A phenylalanine on a loop, flanked by aspartate and isoleucine, marks the site where an antibody Fv is modelled against the pilus assembly protein PilZ from Halomonadaceae. Every structure and binding change here is a computer prediction, not an observation.

Target: MTGDSMRDTSEKRDFIRMHVDTVIELFEDGSDQRMEGRCVDLSATGMAVEMERELAEGQRVHTSLPSNNPDFPPFETVSSVLRSEPIEGGRWRVGLRIEEVKR

Starting antibody: VH: EVKLHQSGAELVNPGASVKISCKAPGYTYTNNYIEWVKQRPGHGLEWIGEINIGDGDTNYNEKFKDKATFTADTSSNTAYMQLSSLTSDDSAVYYCAKGWAFYWGQGTTVTVSS VL: DIELTQSPSSMYASLGERVTITCKASQDVLFMLNWFQQKPGKSPKTLIYHTSYLADGVPSRFSGSGSGQDYSLIISSLEFEDMGIYYCLQFLEYPITFGGGTKLELK

Folding the sequences together gives this model.
Amino acid sequence: MTGDSMRDTSEKRDFIRMHVDTVIELFEDGSDQRMEGRCVDLSATGMAVEMERELAEGQRVHTSLPSNNPDFPPFETVSSVLRSEPIEGGRWRVGLRIEEVKR
Amino acid sequence: EVKLHQSGAELVNPGASVKISCKAPGYTYTNNYIEWVKQRPGHGLEWIGEINIGDGDTNYNEKFKDKATFTADTSSNTAYMQLSSLTSDDSAVYYCAKGWAFYWGQGTTVTVSS
Amino acid sequence: DIELTQSPSSMYASLGERVTITCKASQDVLFMLNWFQQKPGKSPKTLIYHTSYLADGVPSRFSGSGSGQDYSLIISSLEFEDMGIYYCLQFLEYPITFGGGTKLELK
Repeated sequence: MTGDSMRDTSEKRDFIRMHVDTVIELFEDGSDQRMEGRCVDLSATGMAVEMERELAEGQRVHTSLPSNNPDFPPFETVSSVLRSEPIEGGRWRVGLRIEEVKR
Repeated sequence: EVKLHQSGAELVNPGASVKISCKAPGYTYTNNYIEWVKQRPGHGLEWIGEINIGDGDTNYNEKFKDKATFTADTSSNTAYMQLSSLTSDDSAVYYCAKGWAFYWGQGTTVTVSS
Repeated sequence: DIELTQSPSSMYASLGERVTITCKASQDVLFMLNWFQQKPGKSPKTLIYHTSYLADGVPSRFSGSGSGQDYSLIISSLEFEDMGIYYCLQFLEYPITFGGGTKLELK
């Protein structure tokens, strides 16, 4: 139920969505501080990331699926934060809208 | 490199069923979905659907929902596709794939005899 | 279902020539488009993913571009080993769909 709040208003299209469990790297636009998160849901237009801190709604972030993942080829995005929701253990579920796939 | 290994060729009678397998590498996965694709000479490629080996989640192409049934064995990292009520239209090469059809198995030829 | 239309369906080209193959989608696929090659009797081999990313081990003469409904695969200088059939596929919406293929033959 909480995962459904990550969908945008264009839900009428049947977008491919995968329940995954992969490490991704992130940094906020304008920052050189790298962060790590756990991507738990991935589609062409968005992702859900569990991480140690919240991110501000509307913040632009750069994401990277690293080349050392044997289950996916690497790729990078520019995304924006839709919301951050607290979850157990002092962690956060951050919903991202993918704005573009880099290069 | 992801290597997907499929079961061998099948020669089957009309009306029968066949079950083909796709074994994924035996390491911890971050993406547990295995996809199935049909290829017939002169008819192109058709995505049949997918199964998550870890939790059994499935997505079927509506065109194939009454033809194909997906199962999986998590302990052996193996996905299965059963094709039922076989006809000559089911004669094809069937591929398993992973990562939104990025990694491909070697294919399994199914021939439905007349 | 999203329909993908490839052009041309077949072509002849000489070694060293620049080859362009196009894939037109029936609606915007938001860069969620891959290209793969299939040689006779062989399984598909991915060349390009997410429109323009080169798959590991694929020669740099291959490139991809496009946006919206219009995508292209380019071989900058054709080699003998590039003979085969080239396909696009979209993975934005269920079901994943494939183009009809482009058969590339050497003159």

Numbering is sequential along each chain. Antibody residues carry VH or VL; the others are the target's. Each design is built from and compared with the incumbent, the best so far.

## Design 1: VL 93

Q: VL Glu93, in CDR-L3, salt-bridges Arg13 and touches Asp14 and Phe15. What is the predicted effect of VL Glu93→Gln on binding?

A: Negative. Glutamine keeps Asp14 and Phe15 but loses Arg13, as does VL Asp28. The negative charge probably holds that arginine in place.

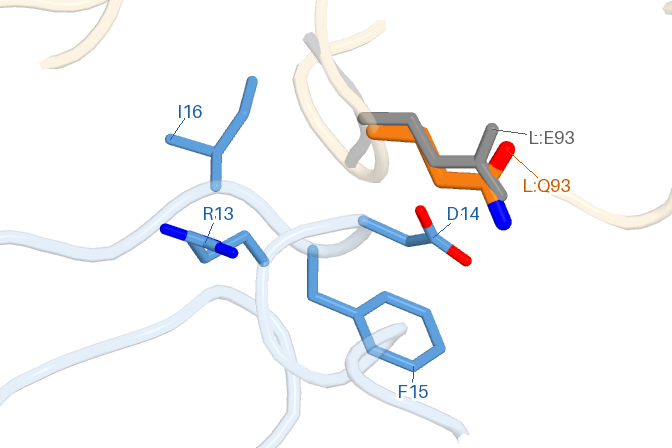
VL Glu93→Gln, old side chain gray and new orange, with target residues Arg13 to Ile16 in blue. Here and below, any dashes link polar atoms that lie close in one sampled model; the discussion ignores those that don't recur across predictions.

## Design 2: VH 100, VL 93

Q: VH Trp100, in CDR-H3, lies against Ile16, Met18 and Leu42, while VL Glu93 pairs with Arg13. Is predicted binding diminished by VH Trp100→Pro/VL Glu93→Gln?

A: Yes, greatly, and no reliable pose emerges. The glutamine alone costs less, suggesting that proline cannot replace tryptophan on this hydrophobic patch.

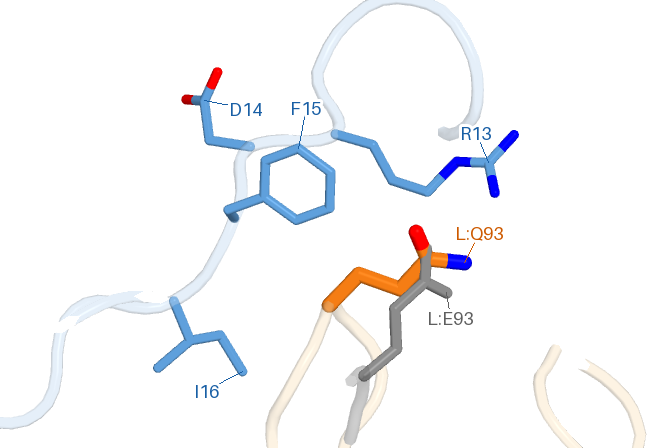
VL Glu93→Gln beside Arg13, Asp14, Phe15 and Ile16.

## Design 3: VH 30, VL 93

Q: VH Thr30, in CDR-H1, hydrogen-bonds to Asp71 and the Asp21 backbone; VL Glu93 engages Arg13. Should I expect VH Thr30→Ser/VL Glu93→Pro to leave binding intact, or change it?

A: Expect a large change for the worse, with no dependable pose. Proline removes the charge and may distort CDR-L3, but the serine's share is unknown.

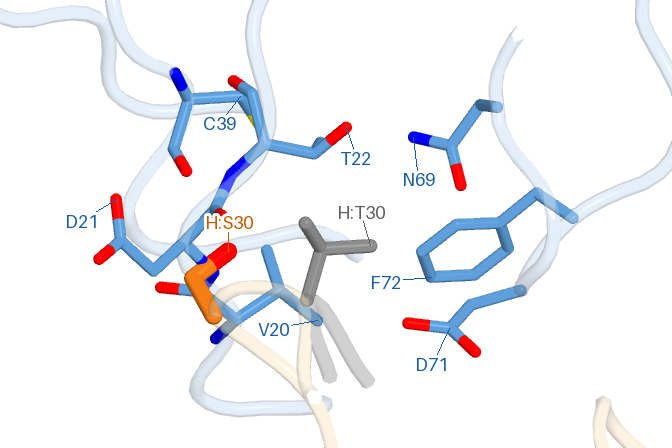
VH Thr30→Ser, laid onto the earlier pose, near Asp21, Asn69 and Asp71.

## Design 4: VH 102 and 103

Q: In CDR-H3, VH Phe102 rests on Pro73 and VH Tyr103 grazes Pro70 to Pro73. What does VH Phe102→Tyr/VH Tyr103→Val do to binding?

A: It sharply weakens predicted binding and leaves the pose uncertain. Either the added hydroxyl or the lost ring could unsettle the fit against this proline-rich loop.

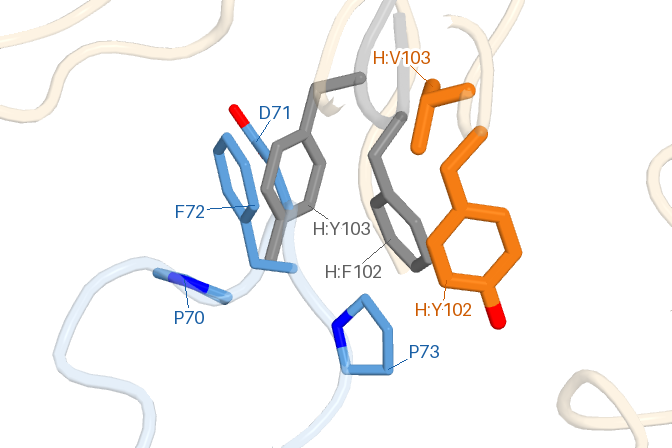
VH Phe102→Tyr/VH Tyr103→Val beside Pro70 to Pro73.

## Design 5: VL 92

Q: VL Leu92, in CDR-L3, touches Phe15 and bonds backbone to backbone with Ile16. Is VL Leu92→Thr a poorer binder than the incumbent?

A: No, it is predicted to be better, and becomes the incumbent. Threonine keeps those contacts and adds Ala44, while VL Leu30 reaches Phe15 and VL Phe31 reaches Val101. The smaller side chain may let CDR-L1 settle closer.

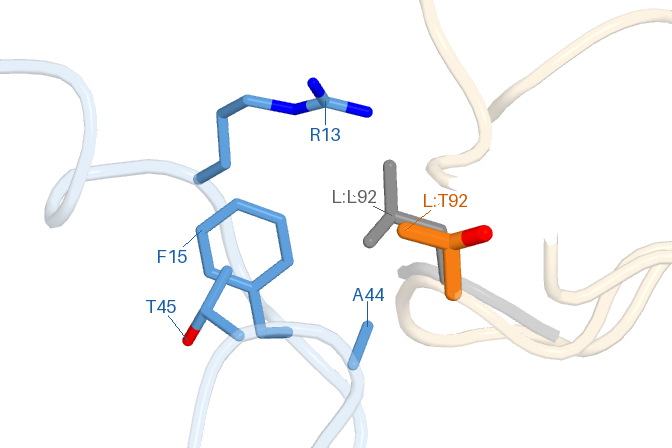
VL Leu92→Thr with Arg13, Phe15, Ala44 and Thr45.

## Design 6: VL 94

Q: VL Tyr94, in CDR-L3, lies along Asp14 to Ile16 and hydrogen-bonds to the Asp14 and Arg17 backbones. With VL Tyr94→Gln, would the antibody hold on more firmly?

A: No, less firmly, the model predicts. Glutamine retains only the backbone bond to Asp14. Contacts gained in CDR-H1 apparently cannot make up for the ring.

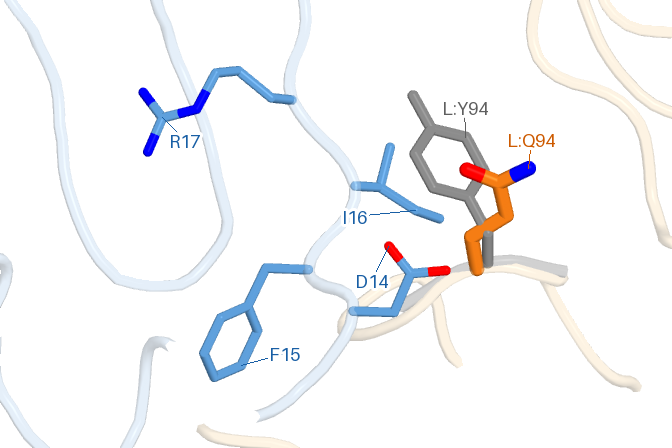
VL Tyr94→Gln alongside Asp14 to Arg17.

## Design 7: VL 94

Q: VL Tyr94→Leu puts an aliphatic side chain where tyrosine meets Asp14 to Arg17. What is its predicted effect on binding?

A: Strongly negative, with no trustworthy pose. Hydrophobicity alone seems insufficient; the flat ring, its hydroxyl or both may matter.

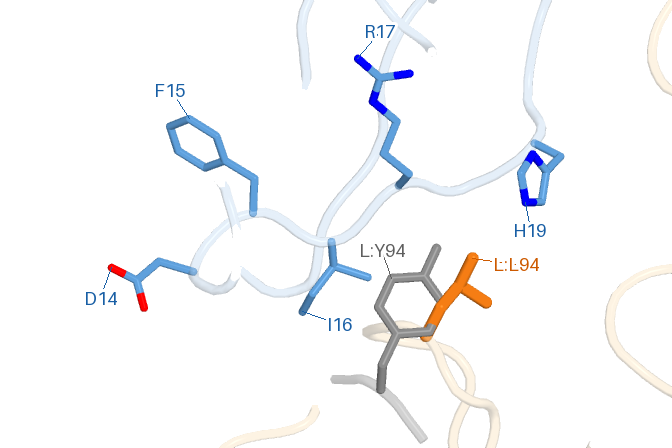
VL Tyr94→Leu with Asp14 to Arg17 and His19.

## Design 8: VH 33

Q: VH Tyr33, in CDR-H1, covers Met18 and His19 and bonds to the latter's backbone. Is binding diminished by VH Tyr33→Asn?

A: No, predicted binding is about the same, and the incumbent stays. Asparagine makes no lasting target contact, so the tyrosine's contacts may contribute little.

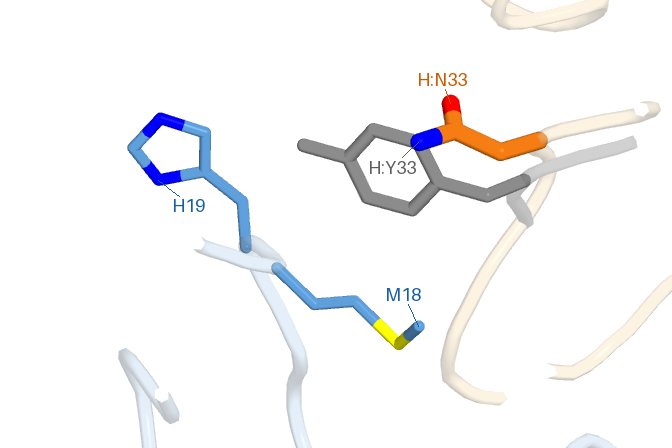
VH Tyr33→Asn beside Met18 and His19.

## Design 9: VH 33, VL 96

Q: VH Tyr33 meets Met18 and His19; VL Ile96, in CDR-L3, meets Ile16. Should I expect VH Tyr33→Gly/VL Ile96→Leu to preserve binding, or change it?

A: Expect a change for the worse. Glycine has no stable contact, leucine still touches Ile16, and VL Tyr94 loses its backbone bond to Asp14. Glycine's flexibility or leucine's different branching could be responsible.

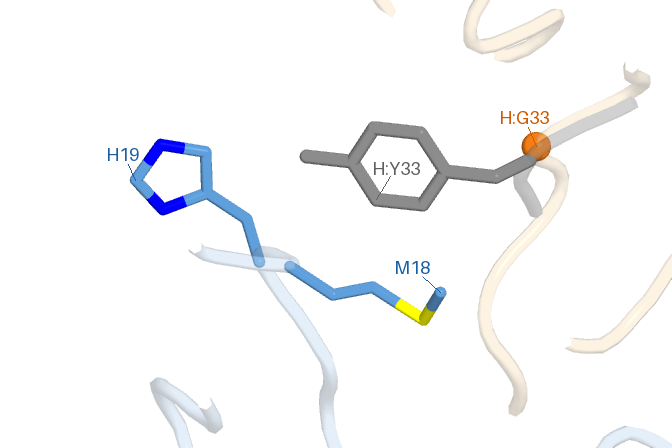
VH Tyr33→Gly beside Met18 and His19.

## Design 10: VL 92

Q: VL Thr92 sits against Phe15 and Ala44 and bonds to the Ile16 backbone. What does VL Thr92→Met do to binding?

A: It greatly weakens predicted binding, and no clear pose results. With threonine also beating leucine, the site probably has little room for a long side chain.

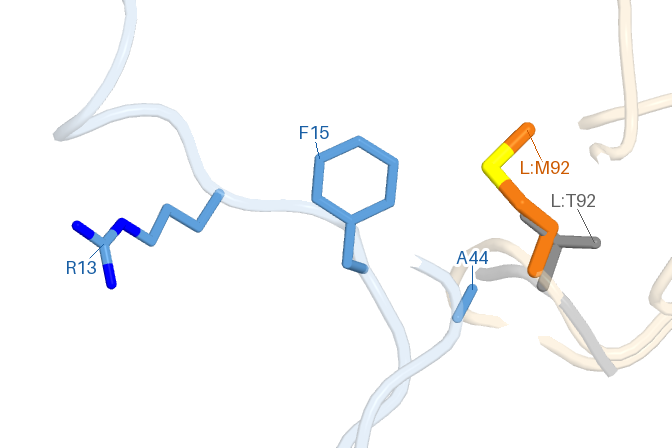
VL Thr92→Met with Arg13, Phe15 and Ala44.

## Design 11: VH 27, VL 96

Q: VH Tyr27, in CDR-H1, leans on Pro70, and VL Ile96 on Ile16. Is VH Tyr27→Leu/VL Ile96→Phe a poorer binder than the incumbent?

A: Yes, far poorer in the prediction, which cannot place it reliably. Lost packing on Pro70 and crowding at Ile16 are both plausible causes.

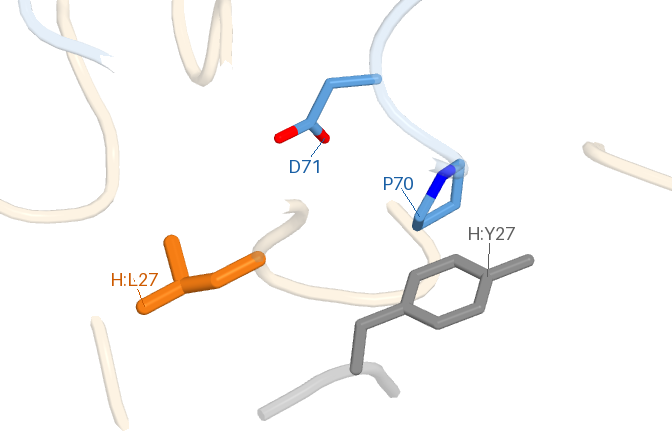
VH Tyr27→Leu, laid onto the earlier pose, near Pro70 and Asp71.

## Design 12: VL 52

Q: VL Ser52, in CDR-L2, only brushes Arg103. With VL Ser52→Phe, would the antibody hold on more firmly?

A: Yes, more firmly by prediction, and the replacement is kept. The ring lies on Val101 and Arg103, probably covering surface beyond serine's reach. Elsewhere, VH Thr30 gains Asp21, Thr22 and Asn69, while VH Tyr27 leaves Pro70 and VH Lys98 loses its salt bridge to Asp71.

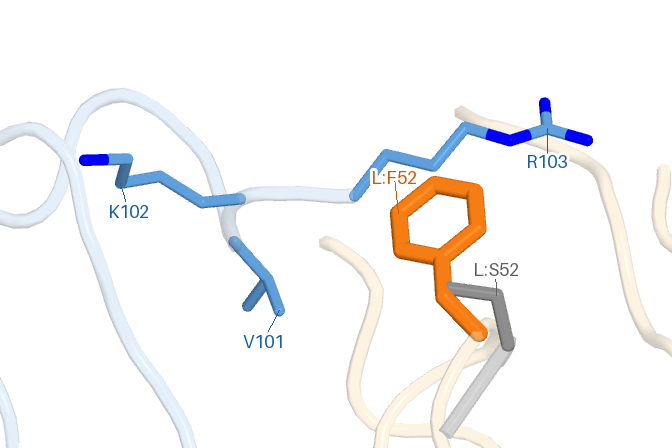
VL Ser52→Phe with Val101, Lys102 and Arg103.

## Design 13: VH 29, VL 31

Q: VH Tyr29, in CDR-H1, scarcely reaches Asp71; VL Phe31, in CDR-L1, touches Glu100 and Val101. What is the predicted effect of VH Tyr29→Leu/VL Phe31→Trp on binding?

A: Positive, and both are carried forward. Leucine fits against Asp71, and tryptophan extends to Glu99. The Pro70 contact and Asp71 salt bridge return, though some contacts around CDR-L2 lapse. Better packing at either position could explain the gain.

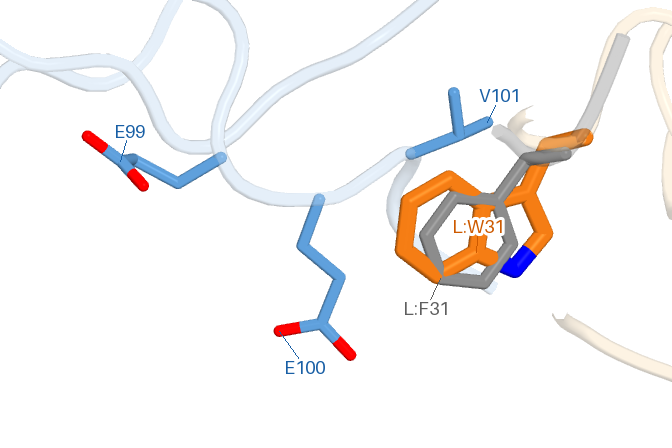
VL Phe31→Trp with Glu99, Glu100 and Val101.

## Design 14: VL 53 and 94

Q: VL Tyr53, in CDR-L2, touches Pro74 and bonds to the Glu76 and Lys102 backbones; VL Tyr94 engages Asp14 and Ile16. Is predicted binding diminished by VL Tyr53→His/VL Tyr94→Met?

A: Yes, severely. Histidine keeps the Lys102 bond and meets Arg103 but loses Pro74 and Glu76. Methionine keeps only Ile16, and the Asp71 salt bridge disappears. The lost polar bonds probably matter, though neither replacement is tested alone.

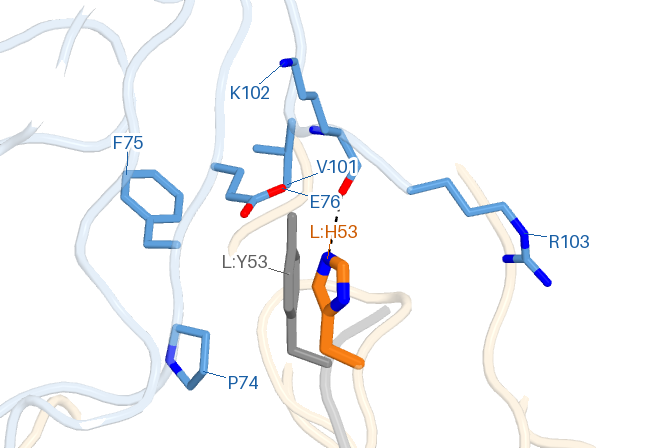
VL Tyr53→His with Pro74 to Glu76 and Val101 to Arg103.

## Design 15: VH 29 and 98

Q: VH Leu29 touches Asp71, which is salt-bridged by VH Lys98 of CDR-H3. Should I expect VH Leu29→Arg/VH Lys98→His to leave binding intact, or change it?

A: Expect it to stay roughly intact, so the incumbent remains. Arginine merely skims Asp71 and histidine makes no persistent contact. The contacts do not explain this tolerance.

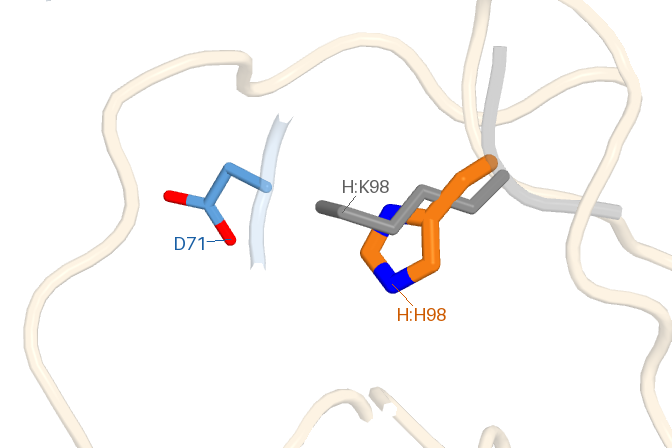
VH Lys98→His near Asp71.

## The resulting antibody

The best is design 13, predicted to bind far better than the start. It carries VH Tyr29→Leu/VL Phe31→Trp/VL Ser52→Phe/VL Leu92→Thr.

Final sequence: VH: EVKLHQSGAELVNPGASVKISCKAPGYTLTNNYIEWVKQRPGHGLEWIGEINIGDGDTNYNEKFKDKATFTADTSSNTAYMQLSSLTSDDSAVYYCAKGWAFYWGQGTTVTVSS VL: DIELTQSPSSMYASLGERVTITCKASQDVLWMLNWFQQKPGKSPKTLIYHTFYLADGVPSRFSGSGSGQDYSLIISSLEFEDMGIYYCLQFTEYPITFGGGTKLELK

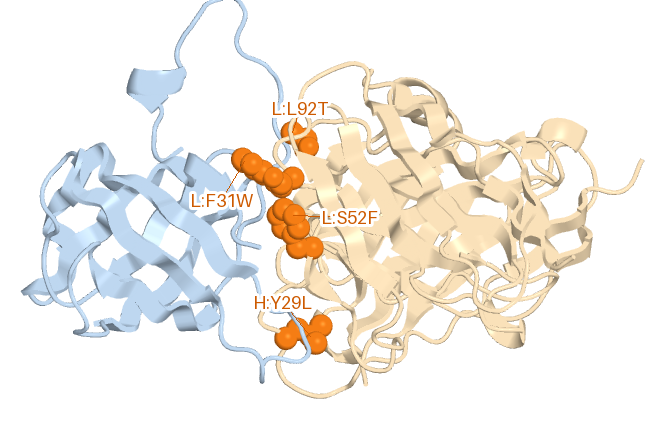
The final complex, target pale blue and antibody pale orange, with side chains that differ from the start as orange spheres.

## What this target wants

Along the Arg13 to Ile16 loop, the predictions favor an acid at VL 93, tyrosine at VL 94 and a compact threonine at VL 92, with backbone hydrogen bonds to Asp14 and Ile16. Over Glu99 to Arg103 they favor aromatic surface: phenylalanine at VL 52 and possibly tryptophan at VL 31, tested only alongside VH Leu29. They also support keeping VH Trp100 against hydrophobic Met18 and Leu42.

They argue against neutralizing VL 93, lengthening VL 92 or removing the ring at VL 94. Paired replacements suggest caution at VH 27, 30, 102 and 103 and at VL 53 and 96, without isolating the cause. VH Tyr33 and VH Lys98 appear more negotiable, since some designs lose their contacts at little predicted cost.